Q: The target is a PLAT domain-containing protein from Chitinophaga, or possibly one domain of it: MVETEVKSNTRSRNWHAKSVGKLTGPPYTITVIGEVGSGTAAPALKKNERKEDKKPGVLYLTCVGGTTSDQYAKVLYTEVISSHEEFTKVHIDDANGHITEFNVTIIHN

The starting design is a 77-residue minibinder: QSAHFSAQIELFAEMGYSEEAYEQVMEAFEQVYDFVRELRDEEGEEDDPDFNSMLAEIEAKMRIFRERYEARRAAQQ

Co-folded model of the target and the binder:
């Protein structure tokens, strides 16, 4: 079977992810921001709790309420993480499939 | 009103009320704030109401958290 990832038609742009922490210790955070096509309700990002097919070092997020609209709304997700290198990549999907995948910028303060 | 805005800030799991825990939470807020502000500035979007709403929400949560912490410390006198 050829494994082909289904792509979502949700519009999105301007994705950034940054993980930050001081060399002297916690806290460490990861923050994801982007723009998503907006409908009648504001879109949101939430942690994908599904365990199947997750790759190490990848933060899996689910976009809720995204659309194909060219009227964008900003979305923000953040969490405290165990080290500023815990995640190197973000993977975002929705109910219709894959939206985007991009690298995390890691900042040592 | 500009585009619909959504911010999900999950920094405040069940925190203890030690000074160390408080300082860690406040620093985590500052890390998120600084990232959003720097991105706004890099994109030349200083007047974008969505960015400014995010920054204001972060500041409001920091203020509320500080007020709770200070009230709890005062009650423990």
């Amino acid at each position: 079977m050829v494994e082909t990832e289904v792509k979502s038609n949700t519009r999105s742009r301007n994705w950034h992810a940054k993980s930050v922490g001081k060399l002297t210790g916690p806290p460490y955070t990861i923050t994801v921001i982007g723009e998503v096509g907006s409908g009648t309700a504001a879109p949101a990002l939430k942690k994908n709790e599904r365990k199947e097919d997750k790759k190490p070092g990848v933060l899996y997020l689910t976009c809720v309420g995204g659309t194909t609209s060219d009227q964008y709304a900003k979305v923000l997700y953040t969490e405290v993480i165990s080290s500023h290198e815990e995640f190197t990549k973000v993977h975002i999907d929705d109910a219709n499939g894959h939206i985007t995948e991009f690298n995390v910028t890691i900042i040592h303060n | 009103q500009s585009a619909h805005f959504s911010a999900q800030i999950e920094l405040f799991a069940e925190m203890g009320y030690s000074e160390e825990a408080y300082e860690q939470v406040m620093e985590a807020f500052e890390q998120v704030y600084d990232f959003v502000r720097e991105l706004r500035d890099e994109e030349g979007e200083e007047d974008d109401p969505d960015f400014n709403s995010m920054l204001a929400e972060i500041e409001a949560k920091m203020r509320i958290f500080r007020e709770r912490y200070e009230a709890r410390r005062a009650a423990q006198q």

Where do they meet?

A: Mainly on the target's beta strands. Binder helix 2 runs from target P27 across T29 and I33 to H16, helix 3 and the preceding loop gather around target K74, and helix 1 lies along target L76 and T78. All structures and binding outcomes here are computed, not measured.

Q: Each round mutates the incumbent, the best design so far. Is I9L predicted to mature affinity?

A: No, predicted affinity stays flat. In helix 1, I9 rests against target T78, while leucine finds no lasting partner, suggesting that this contact is dispensable.

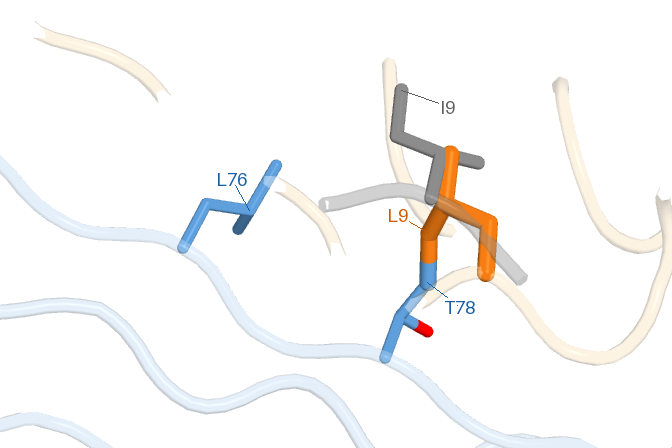
I9L beside target L76 and T78, with the old side chain gray, the new one orange and target residues blue. Each close-up shows one of several predicted models, with close polar atoms joined by dashes; the text counts only contacts that most of the models share.

Q: Is Q8Y/A28W/L39Y/M54E expected to improve on the incumbent?

A: No, it is a large step backward, with no reliable binding arrangement. Binder A28 originally meets target P27, and binder L39 and M54 both cover target I33. Adding bulk and charge to these nonpolar contacts may disrupt them, but no single mutation can be blamed.

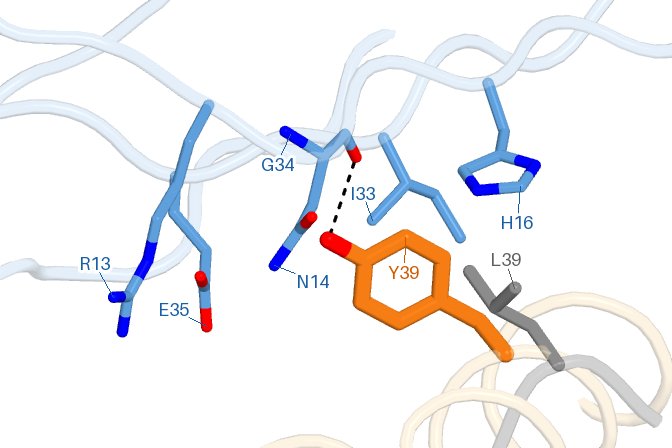
L39Y near target H16, I33 and E35.

Q: Is A3M/F5Q/Q31W/F35A favorable for predicted binding?

A: No, it is strongly unfavorable, and the binder's placement becomes uncertain. Binder A3 and F5 only graze the target, but Q31 hydrogen-bonds to target P27 and T29, and F35 spans target H16, K18, T31 and I33. Losing that amide and ring from helix 2 is a plausible cause.

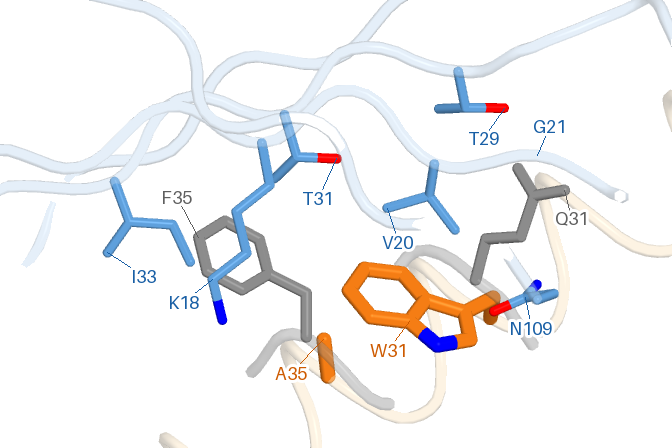
Q31W and F35A near target K18, V20, T29, T31 and I33.

Q: Does Q8L model as better, worse or the same?

A: About the same, so it is not kept. Backbone hydrogen bonds from binder Q8 to target L76 and T78 give way to leucine packing against target T78 and V80. Other contacts appear, including binder L11 against target V80, so gains may offset losses.

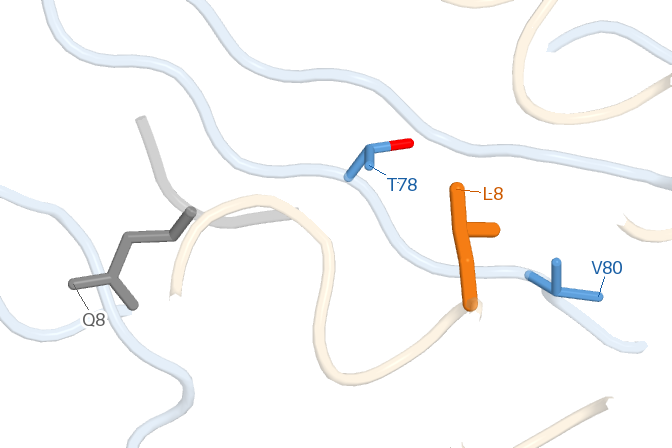
Q8L near target T78 and V80, with the old binder superimposed on the new pose.

Q: Would L39A be expected to mature affinity?

A: No, it erodes predicted affinity. L39 in helix 2 covers target H16 and I33, which alanine seems too short to reach. Binder E43 also ends up near target E35, where like charges may repel.

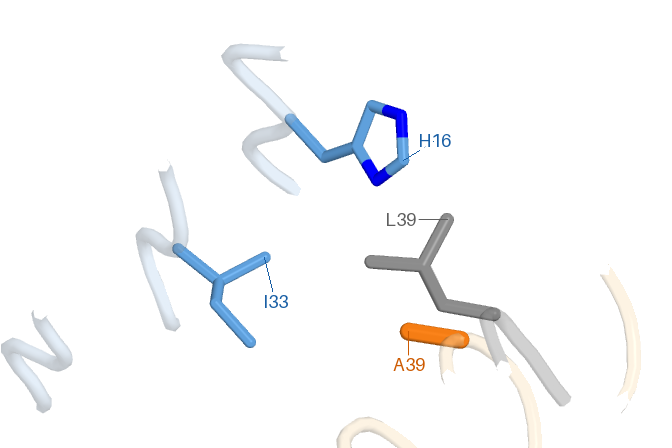
L39A beside target H16 and I33.

Q: Is Q8T a predicted improvement?

A: No, it is roughly equal. The threonine only brushes target Y77, T78 and E79, so the backbone hydrogen bonds of binder Q8 appear to contribute little.

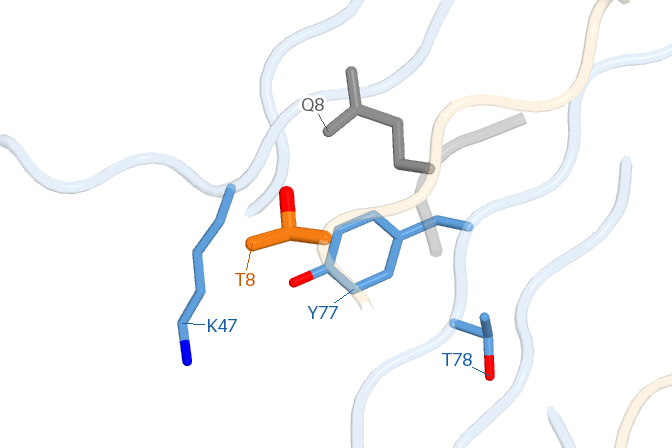
Q8T near target K47, Y77 and T78, with the old binder superimposed on the new pose.

Q: Do the predictions favor S6P/A28L/L39I/E43N?

A: No, it is unfavorable. The binder shifts, and its position 6 loses hydrogen bonds to target P43, K74 and L76, consistent with proline lacking both a hydroxyl and a backbone NH. Binder L28 adds target T29, but I39 lets go of target I33, N43 has no stable partner, and Q31 loses its bond to target P27. These effects cannot be separated.

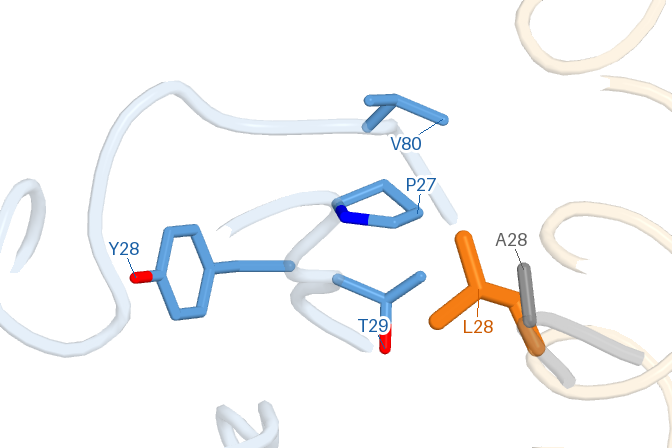
A28L near target P27, Y28, T29 and V80.

Q: Is H4F predicted to bind better, worse or the same?

A: Better, and it becomes the incumbent. Binder H4 touches target A42, whereas phenylalanine lies across target T78, E79 and V80 as the binder repositions. Seating a nonpolar ring on that strand apparently outweighs losing the salt bridge from binder E27 to target K22.

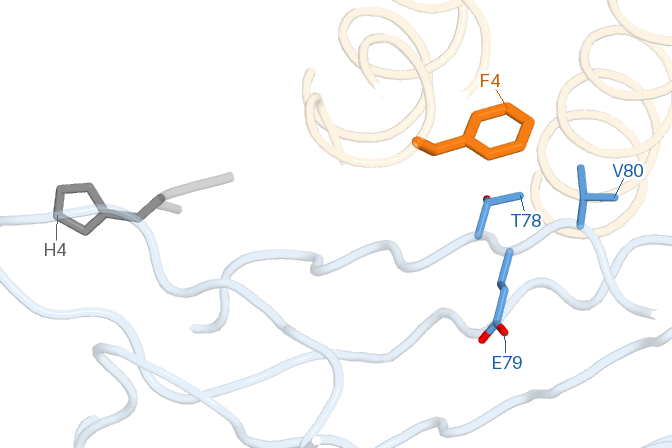
H4F near target T78, E79 and V80, with the old binder superimposed on the new pose.

Q: Does F4W/E43S/D48I/D50Q mature computed affinity?

A: No, computed affinity erodes. The larger W4 keeps target T78 but loses E79 and V80. Binder S43 drops a hydrogen bond to target H16, and I48 gives up a salt bridge to target K74. New links to that lysine from binder Q50 and D47 evidently do not compensate.

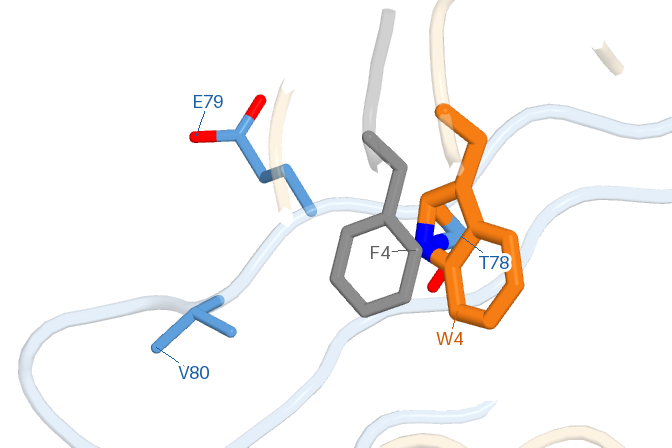
F4W beside target T78, E79 and V80.

Q: Is E23R/V36I/E43R/K61E expected to improve on the incumbent?

A: Yes, it is an improvement, and all four mutations carry forward. Binder R43 trades glutamate's hydrogen bond to target H16 for one to the backbone of target N14 and a salt bridge with target E35. The larger I36 settles against target L76, R23 reaches the backbone of target P26, and binder position 61 stays off the interface. Charge pairing and fuller packing may both help, but neither is isolated.

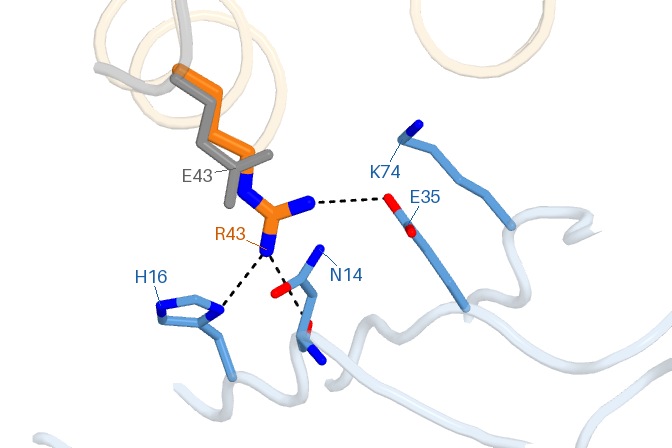
E43R near target N14, H16, E35 and K74.

Q: Is F4I/A28L/R43F/D48N favorable for modeled binding?

A: No, it is highly unfavorable, and no dependable complex emerges. The binder loses the F4 ring and the charges that pair with target E35 and K74, while gaining bulk beside target P27. Any of these could contribute.

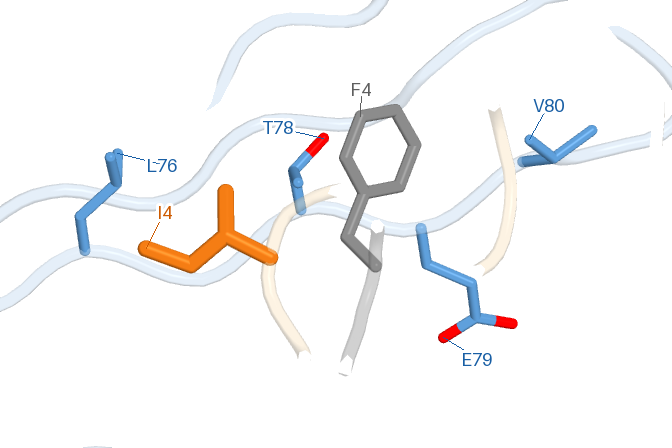
F4I near target L76, T78, E79 and V80.

Q: Does E45W come out better, worse or the same in the predictions?

A: Much worse. E45, in the binder's loop, sits near the like charge of target E35 but forms a salt bridge with target K74. Tryptophan merely leans on that lysine, and binder R43 loses its bonds to target N14 and E35. The glutamate may support a wider polar network.

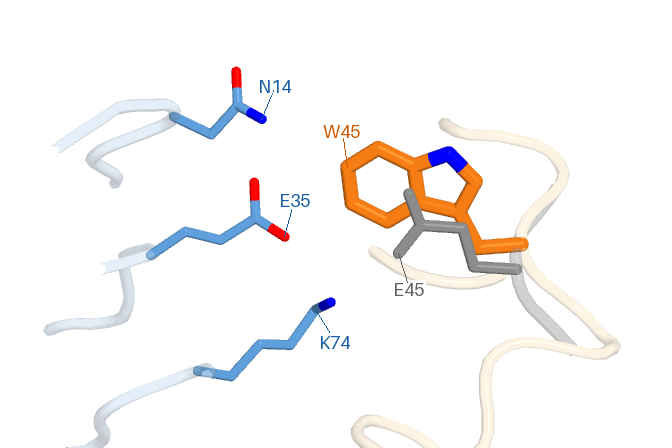
E45W near target N14, E35 and K74.

Q: Is F4I/Q24I/Q31Y/D48E predicted to mature affinity?

A: No, predicted affinity falls sharply. Binder Y31 still touches target V20, P27 and T29, but without glutamine's hydrogen bonds. I4 moves to target L76, I24 loses target P26, and E48 misses target K74 despite keeping its charge. The cost may be spread over these losses.

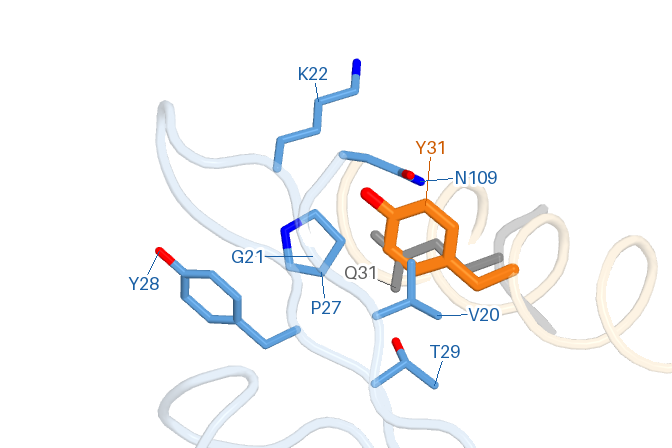
Q31Y near target V20, G21, P27 and T29.

Q: Is R23V/A28G/F35N/E45D a computed improvement?

A: No, it is a long step backward, leaving no trustworthy placement to inspect. Asparagine probably cannot replace the binder's F35 ring over target T31 and I33, and glycine may loosen helix 2. The other mutations alter side chains that bond to target P26 and K74.

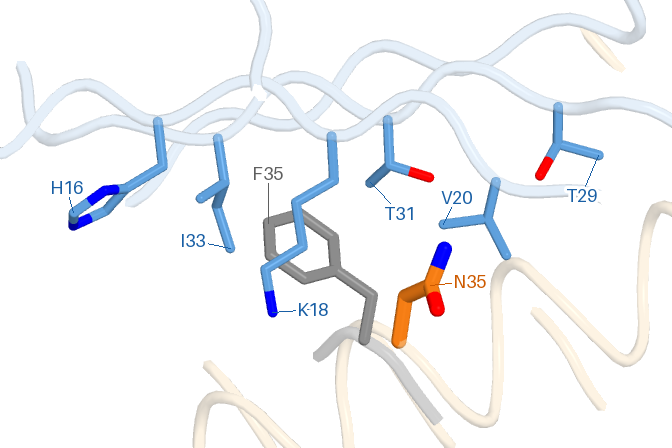
F35N near target H16, K18, T31 and I33.

Q: On the present incumbent, is Q8L predicted to be favorable?

A: Yes, it is favorable and gives the new incumbent. Binder Q8 only skims target V80, while leucine packs against it, and binder F4 gains target T29. Since the same mutation is neutral in the starting design, its value probably depends on the repositioned helix 1.

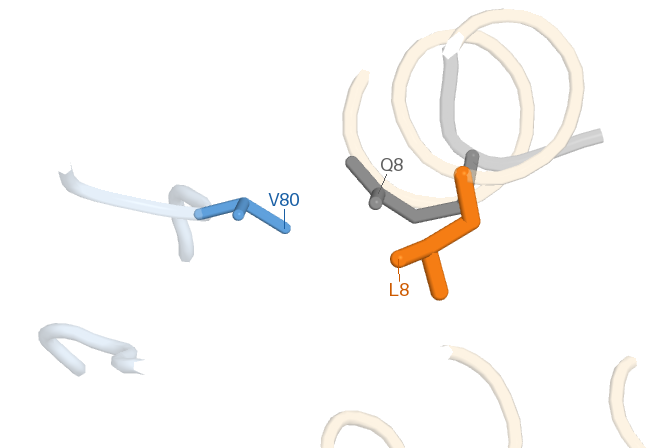
Q8L beside target V80.

Q: Is R23N expected to bind better, worse or the same?

A: About the same, so the incumbent stays. Binder R23's hydrogen bond to the backbone of target P26 disappears at little apparent cost.

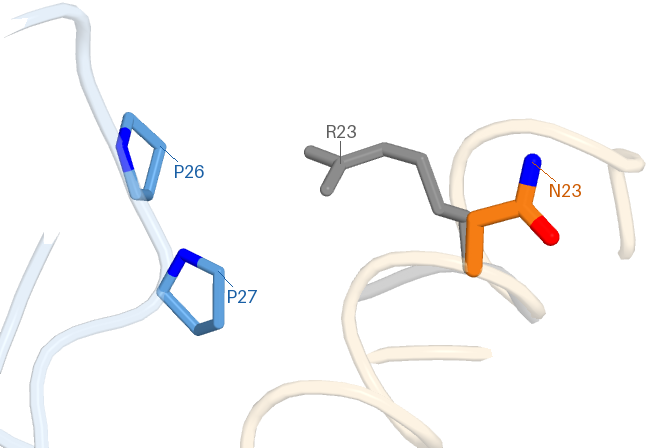
R23N beside target P26 and P27.

Q: Would F4Y mature modeled affinity?

A: No, modeled affinity erodes severely. The ring leaves target T29, T78, E79 and V80 for target L76. Binder Q31 also loses its bond to the backbone of target T29, and binder V32 its packing there. The added hydroxyl seems not to fit where phenylalanine sits.

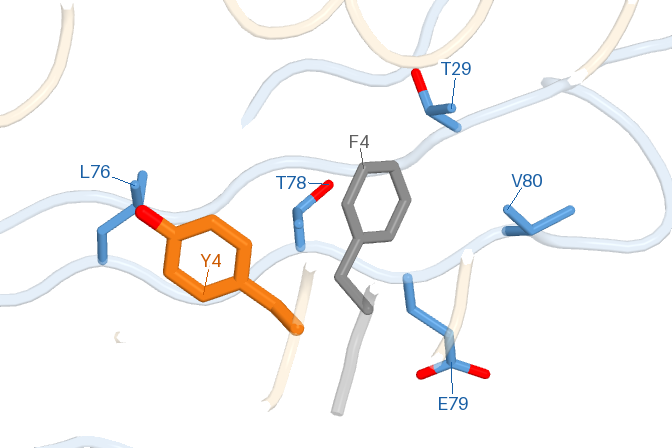
F4Y near target T29, L76, T78, E79 and V80.

Q: Is D48N predicted to improve on the incumbent?

A: No, it is a major step backward. Asparagine has a similar size but no charge, so the binder loop loses this salt bridge with target K74. Binder D50 also loses its hydrogen bond to that lysine's backbone, suggesting that the charge helps position its neighbors.

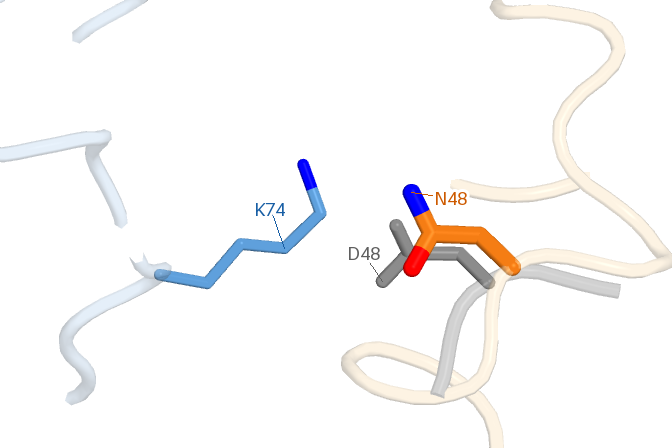
D48N beside target K74.

Q: Is R23M favorable for predicted binding?

A: It is neutral, and R23 is retained. Like asparagine, methionine gives up the bond to target P26, reinforcing the inference that this contact is optional.

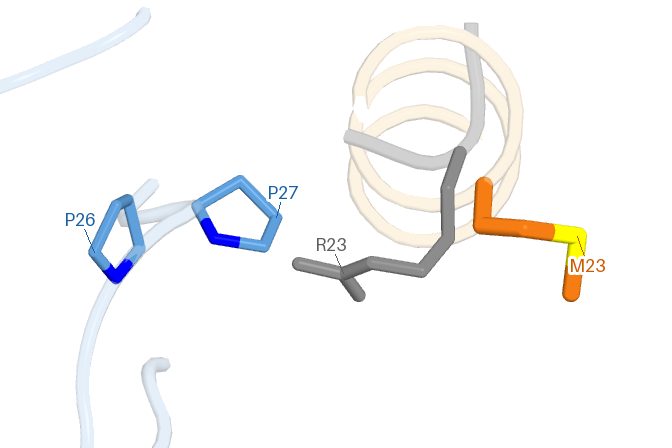
R23M beside target P26 and P27.

Q: Which design is best overall?

A: The one carrying H4F/Q8L/E23R/V36I/E43R/K61E, which has a confidently modeled interface and is predicted to bind far better than the start: QSAFFSALIELFAEMGYSEEAYRQVMEAFEQVYDFIRELRDERGEEDDPDFNSMLAEIEAEMRIFRERYEARRAAQQ

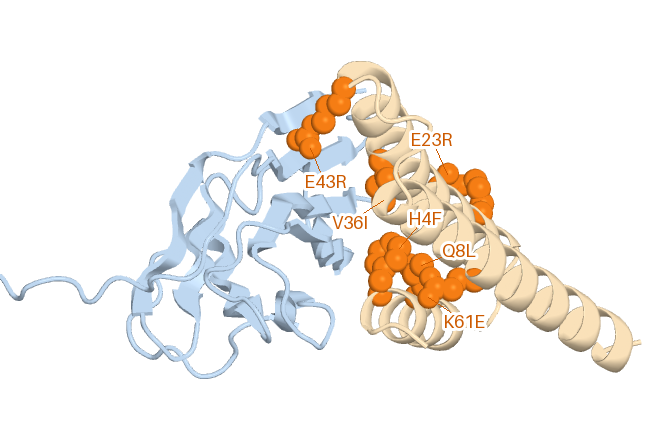
The final complex, with the target pale blue, the binder pale orange and side chains that differ from the start as orange spheres.

Q: What does this target want from a binder?

A: The predictions favor nonpolar cover for target V80 from helix 1: phenylalanine at binder position 4, with leucine at 8. Along helix 2, they favor L39 against target I33. Binder Q31 bonding to target P27 and T29, F35 spanning the strands and I36 on target L76 also look useful, though these change only alongside other mutations.

Around the binder's loop, they favor complementary charges: R43 facing target E35, and E45 and D48 facing target K74, with binder D50, F51 and M54 packed alongside. Binder position 23 is tolerant. They argue against tyrosine at binder position 4, alanine at 39, and uncharged replacements such as tryptophan at 45 or asparagine at 48.